User: The target is a branched chain amino acid aminotransferase from unclassified Candidatus Bathyarchaeota.

Target sequence: MVVPVWPFDTLLGKNNPSFRNERRFMVSSWRRVSSDALPPQAKSWANYANSQLAIREAKRCGYDNAVFLDSRGFVSEGTLACLMMVREGKVITPPVSASILESVTRGAFIEFIPDLGYPVEVRDVTRVELYASDEAFLCGTGGECTPITSVDDIKLGKEYPGPITKEIAAYYSDIVAGNVQKYKHWLTPV

Starting minibinder: MEYVKLKFVRKFKDPGEDAYIYVDEDGYHYVANDEFIFRLNPDDPAPKYAELSDGTRVPLSSFPEQ

Modelled complex:
Amino acid sequence: MVVPVWPFDTLLGKNNPSFRNERRFMVSSWRRVSSDALPPQAKSWANYANSQLAIREAKRCGYDNAVFLDSRGFVSEGTLACLMMVREGKVITPPVSASILESVTRGAFIEFIPDLGYPVEVRDVTRVELYASDEAFLCGTGGECTPITSVDDIKLGKEYPGPITKEIAAYYSDIVAGNVQKYKHWLTPV
Amino acid sequence: MEYVKLKFVRKFKDPGEDAYIYVDEDGYHYVANDEFIFRLNPDDPAPKYAELSDGTRVPLSSFPEQ
């Protein structure tokens, strides 16, 4: 078995220039949409194209990346990863019905975060609630726990990365390193 | 009575209502709807009143922690 070797700081983006402490996001003008008429592969390609439009918009507007709203105007996800928010000691993430692609990583975060003493709420989130977040981060392949500095120039919280985000990232790092017995079964090679 | 002066930034539709973003000269952002206006991610202490760009003066609300 080949175990990926990343420095601990890489999960927080500290040693990768594209993941340094400044993660400025905008809310995209493109909506995340779900089509029940499409087979799963077509949904994945549609989501990829949708994400590229939002990323290009964000770069053109001077931001690093974007967050989507769904067709109803509720917060959906980031372009490359699922979004999680922290408010008053609770972690909040939009449901799959907010036009997000379900992922193994999102499911893992929902499961392990309560171990740290933080309730996880899966519910619709408004754009105002996103702006009012104490912390926010992305979870998913390639952005496994990436803190967000600001959304639409609105700084989230007082420090970056936030303290709960740091704790979540450190615990996830321990899980993927095989240091948490409860989750060793997640690391079985395919 | 001390006031913070606010500059309009943007209007958007949040589900169920219109919402507005303002900013003060220190870079703090504020959100408003039909009923209230509050400062996002406040430091302690926060001003209790605001003056909007049209000269209207309104009390600032606390964002519900409730």

All structures and binding changes here are computed predictions, unconfirmed by measurement.

Would a binder with D to N at position 14 and L to W at position 40 bind less well than the start, our first reference?

Model: Yes, it is predicted to bind less well. Binder D14 hydrogen-bonds to target T126 and the R127 backbone, while binder L40 rests against target Y131, A132 and I154. Asparagine may weaken those bonds, or tryptophan may crowd the patch, but the variant has no reliable pose to inspect.

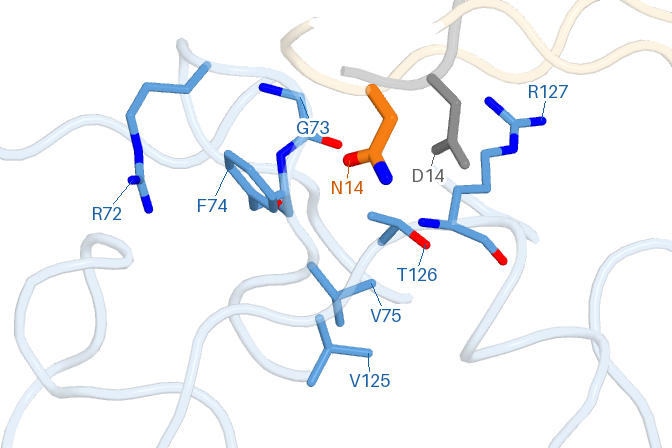
D to N at position 14, old side chain gray and new orange, with target residues including T126 and R127 in blue. The close-ups each come from a single predicted structure, whose polar contacts are dashed; some don't hold up in repeat predictions, and the text doesn't count them.

User: Is F to L at position 63, with Q to W at position 66, expected to enhance or reduce affinity?

Model: It is expected to enhance it, and becomes the reference. Binder loop residue 63 keeps target R87 but gives up V128 and A132. Binder W66, replacing a glutamine without lasting contacts, covers all three plus E129, and its backbone hydrogen-bonds to target K90. The broad indole plausibly takes over the phenylalanine's job.

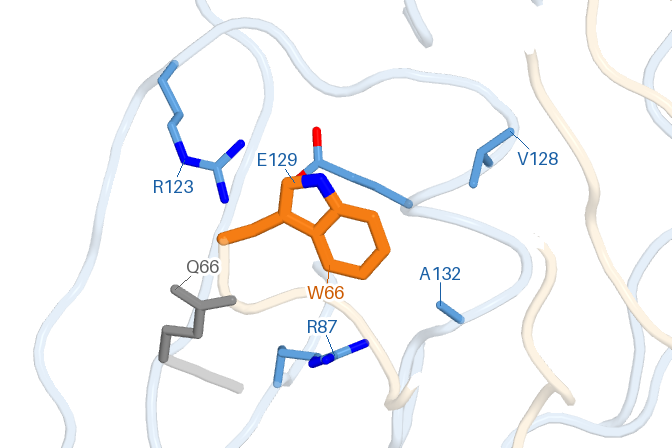
Q to W at position 66, with target R87, V128, E129 and A132.

User: Does binding improve over the reference with F to V at position 12, L to M at position 40 and L to V at position 63?

Model: No, predicted binding declines sharply, leaving the pose uncertain. Binder F12, on the first strand, lies against target R127, V128 and Y131, which valine probably cannot span. The other mutations could loosen the leucines' contacts around target Y131 and R87.

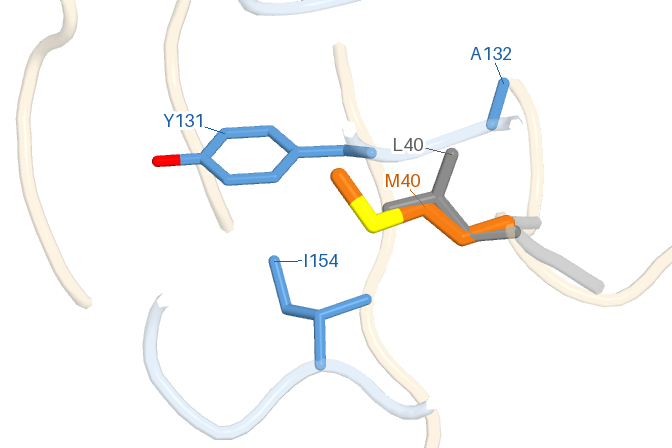
L to M at position 40, with target Y131, A132 and I154.

User: How do V to I at position 31, D to L at position 43 and P to W at position 64 look for binding?

Model: Poor: modelled binding deteriorates greatly, and no dependable pose emerges. In the reference, binder V31 meets target V128, binder D43 meets target K158, and binder P64 grazes target R87. Added bulk, or losing a negative charge beside lysine, could be responsible.

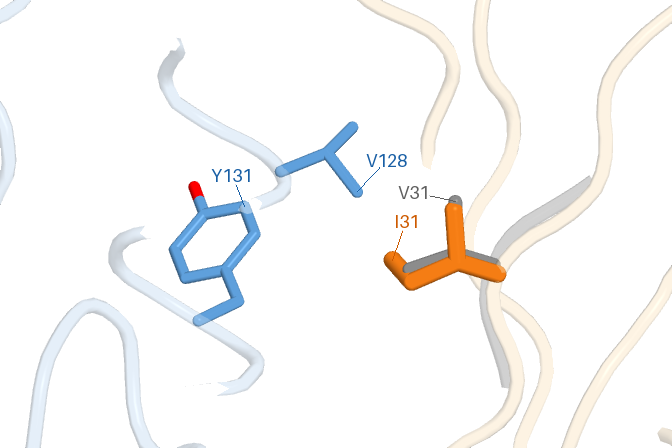
V to I at position 31, with target V128 and Y131.

User: Would R to Q at position 10 with F to H at position 12 bind less well than the reference?

Model: Yes, far less well by prediction, with no trustworthy placement. Binder R10 touches target D152 but sits near the like-charged R127. Any relief from that repulsion seems outweighed by losing arginine beside D152, or by putting a more polar ring against target V128 and Y131.

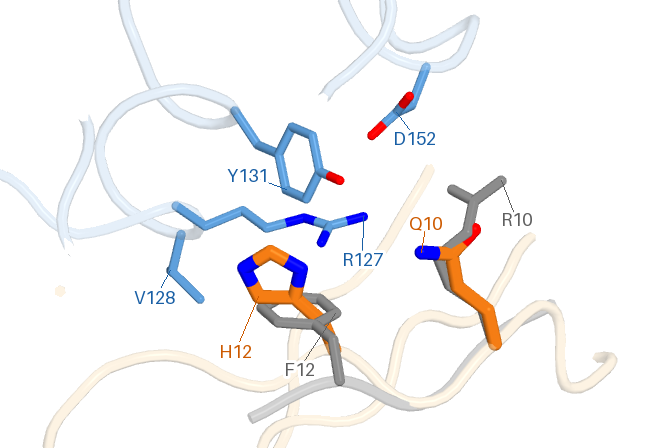
R to Q at position 10 and F to H at position 12, with target R127, V128, Y131 and D152.

User: Should D to Q at position 14, A to K at position 19 and N to D at position 41 enhance or reduce affinity?

Model: A large reduction is expected. Binder D14 hydrogen-bonds to target T126 and the backbone of R127 and V128, and binder N41 to the backbone of target K155. Glutamine may overreach, and aspartate lacks asparagine's hydrogen-bond donor. Lysine also adds bulk and charge where binder A19 brushes target V128. Without a credible pose, these remain guesses.

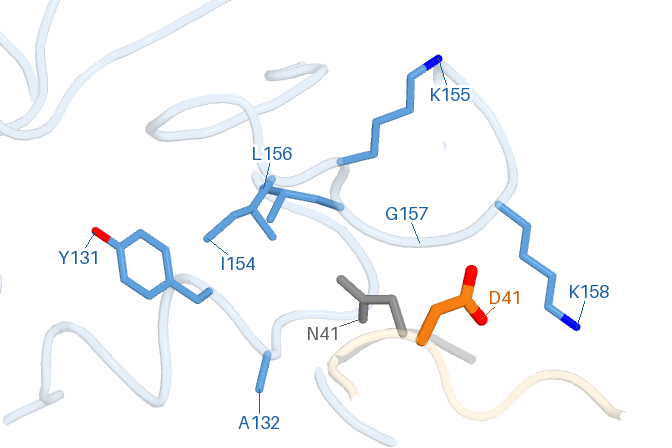
N to D at position 41, with target K155, G157 and K158.

User: Does R to A at position 10 with F to Y at position 12 improve on the reference?

Model: No, computed binding falls steeply and the pose is unresolved. Alanine likely loses the contact with target D152, while tyrosine's hydroxyl may fit poorly against target R127, V128 and Y131. Both positions change together again, so neither can be blamed alone.

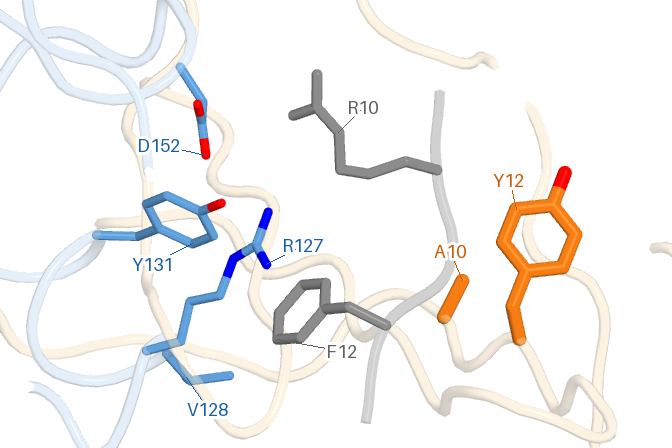
R to A at position 10 and F to Y at position 12, with target R127, V128, Y131 and D152.

User: How do P to V at position 15 and S to D at position 62 look?

Model: Promising: predicted binding improves, making this the reference. Binder loop residue V15 keeps target F74 and T126 but drops G73, while position 62 makes no steady contact either way. Binder F38 gains target V128, and binder D14 loses target T126. Removing proline may let the loop resettle.

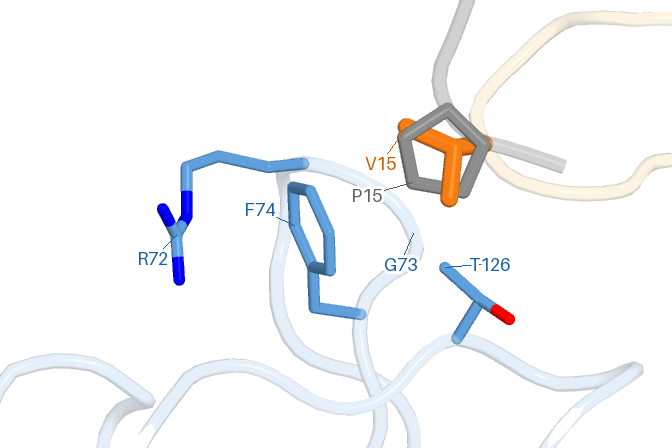
P to V at position 15, with target G73, F74 and T126.

User: Would F to M at position 36 with K to E at position 48 bind less well?

Model: Yes, it is predicted to bind much less well. Neither binder position, 36 on the fourth strand or 48 in a loop, holds a target contact before or after, so contacts do not explain this round.

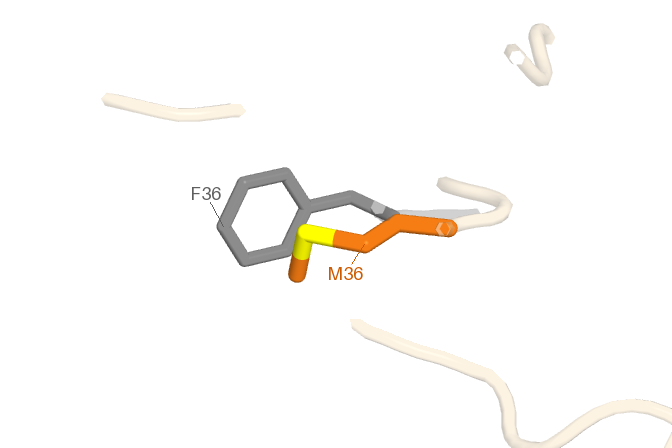
F to M at position 36, with no target residue close enough to draw.

User: Is F to M at position 36 enhancing or reducing alongside F to I at position 38 and D to G at position 43?

Model: The combination is expected to be neither, so the reference stands. Binder position 38 loses target V128, and position 43 its salt bridge to target K158. Perhaps in compensation, binder P42 gains target G157 and K158, while binder R10 leaves target R127 and trades packing against D152 for a hydrogen bond to its backbone. Methionine's tolerance here casts suspicion on position 48 in the previous round.

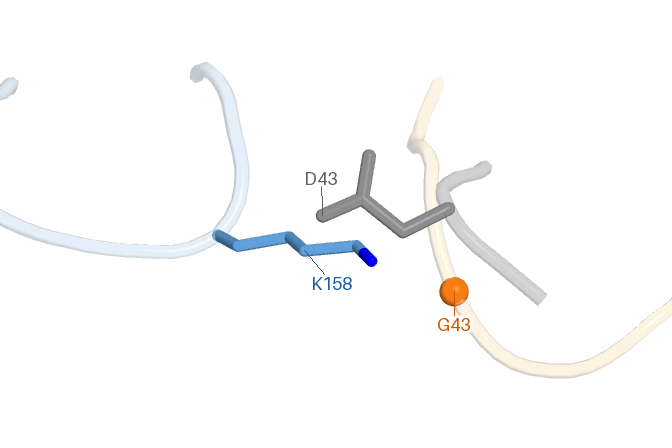
D to G at position 43, with target K158.

User: Does binding improve with V to A at position 31, N to T at position 33 and D to G at position 43?

Model: Yes, modelled binding improves, and all three carry forward. On the binder's third strand, A31 only skims target V128, and position 33 stays out of contact. Binder G43 gives up the salt bridge, but binder P42 gains target G157 and K158, and binder D14 settles against target R127. The P42 contacts appear in both glycine variants, suggesting that flexibility helps this loop approach.

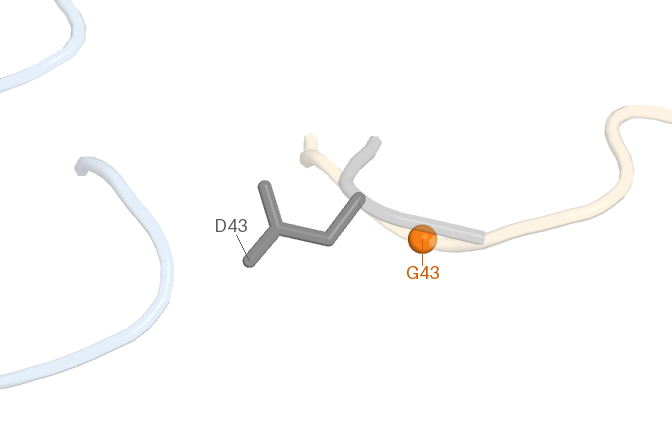
D to G at position 43, with no target residue near enough to show.

User: How do F to W at position 12, V to L at position 15 and H to V at position 29 look?

Model: Poor: predicted binding deteriorates badly, with no convincing pose. Larger side chains may overfill binder F12's site by target R127, V128 and Y131, or binder V15's by target F74. Valine may also fall short of target I154, which binder H29 reaches.

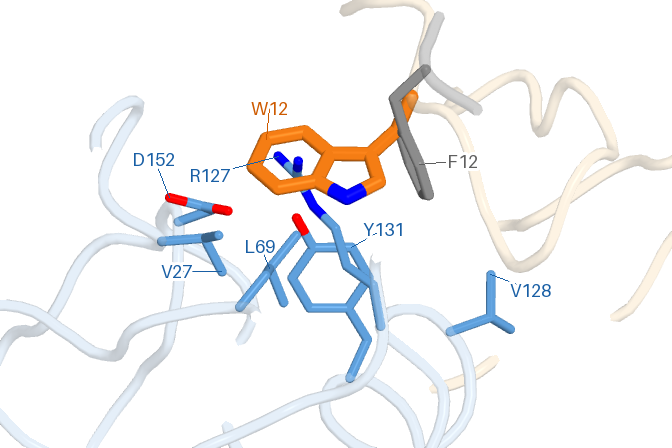
F to W at position 12, with target R127, V128 and Y131.

User: Would I to A at position 21, A to L at position 31 and F to Q at position 38 weaken binding?

Model: Yes, greatly, according to the prediction. Binder position 21, on the second strand, loses target Y131 and I154, and position 38 loses target V128. Binder L31 does reach V128, but packing elsewhere against target R127, K158 and R87 is lost. The leucine apparently cannot make up for removing hydrophobic cover nearby.

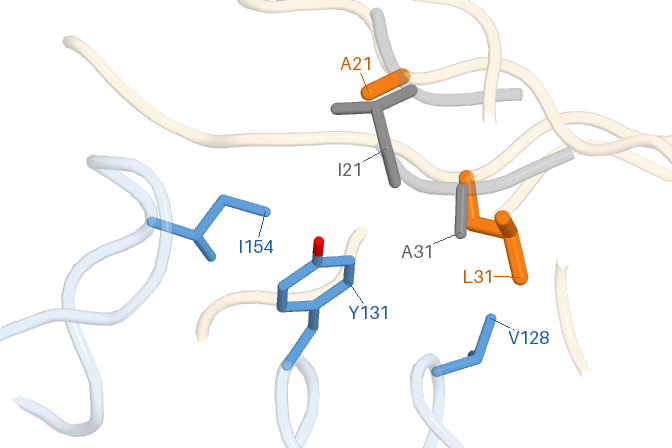
I to A at position 21 and A to L at position 31, with target V128, Y131 and I154.

User: Is V to F at position 15 with W to Q at position 66 expected to enhance or reduce affinity?

Model: It is expected to reduce it severely, and the binder cannot be placed reliably. Glutamine removes the indole lying against target R87, E129 and A132, this time without binder F63 to cover that area. Phenylalanine at position 15 might also crowd target F74.

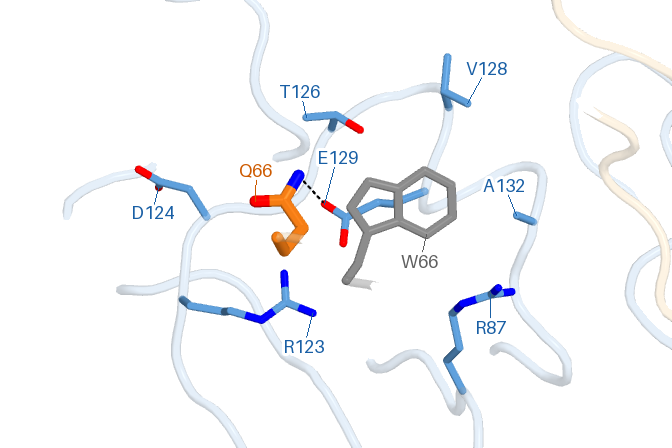
W to Q at position 66, with target R87, E129 and A132.

User: Does H to F at position 29 with L to V at position 40 improve on the reference?

Model: No, computed binding drops a long way, leaving no clear pose. Both original binder residues touch target I154, and L40 also meets target Y131 and A132. Valine may be too short, or phenylalanine a poor substitute for the smaller, polar histidine.

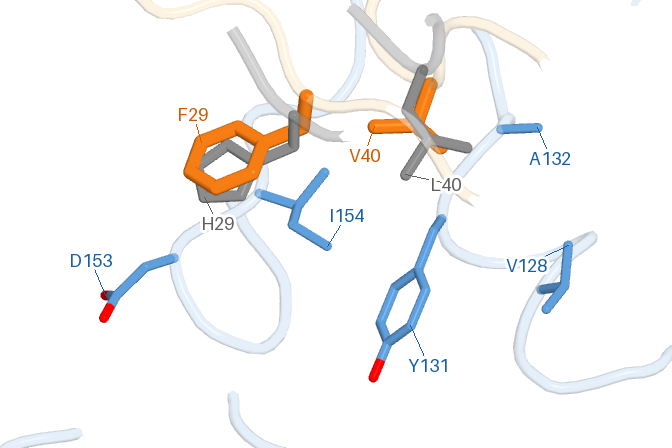
H to F at position 29 and L to V at position 40, with target Y131, A132 and I154.

User: How do P to Y at position 42 and P to E at position 59 look?

Model: Promising: predicted binding improves, giving a new reference. Binder loop residue Y42 meets target G157 and K158 as proline does, perhaps offering lysine a broader surface. Binder position 59, on the sixth strand, remains without steady contact, and binder L63 loses target R87. The contacts do not clearly explain the gain.

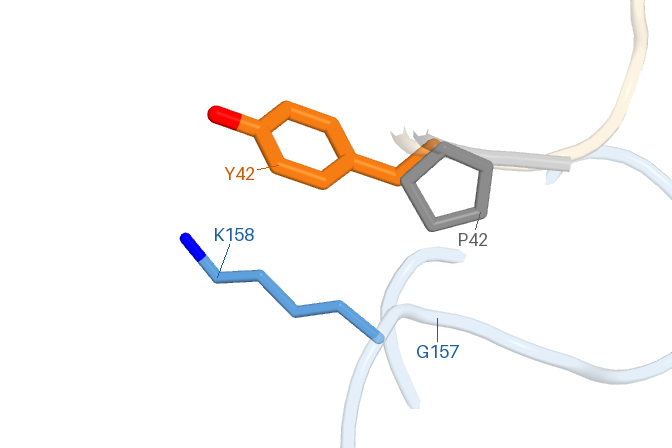
P to Y at position 42, with target G157 and K158.

User: Which design is best overall?

Model: This latest reference, predicted to bind far better than the start: MEYVKLKFVRKFKDVGEDAYIYVDEDGYHYAATDEFIFRLNYGDPAPKYAELSDGTRVELSDLPEW

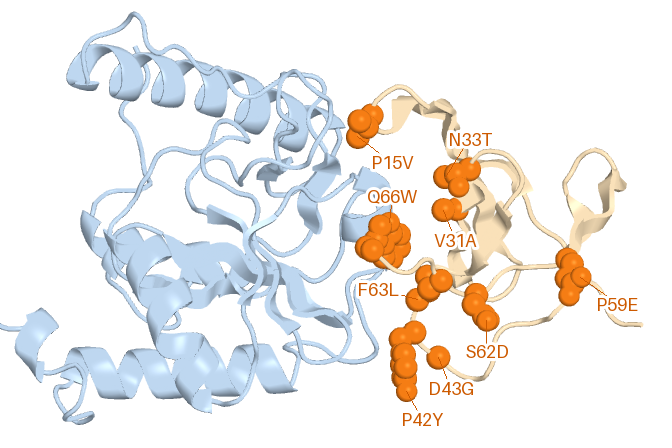
The final complex, target pale blue and binder pale orange, with side chains that differ from the start as orange spheres.

User: What does this target want from a binder?

Model: The predictions favor fitted hydrophobic cover over target V128, Y131, A132 and I154, supplied by binder F12, I21, F38 and L40, with H29 alongside. They also favor a large aromatic at binder position 66 against target R87 and E129, and a compact V15 beside target F74. Short polar side chains, binder D14 and N41, hydrogen-bond to the target backbone, while binder R10 meets target D152. Binder Y42 followed by G43 suits target G157 and K158 without needing a salt bridge.

The predictions disfavor variants that replace binder F12 or L40, alter D14 or N41, shorten I21 or remove W66. Because every round combines mutations, these are inferences from combinations rather than proven effects of single residues.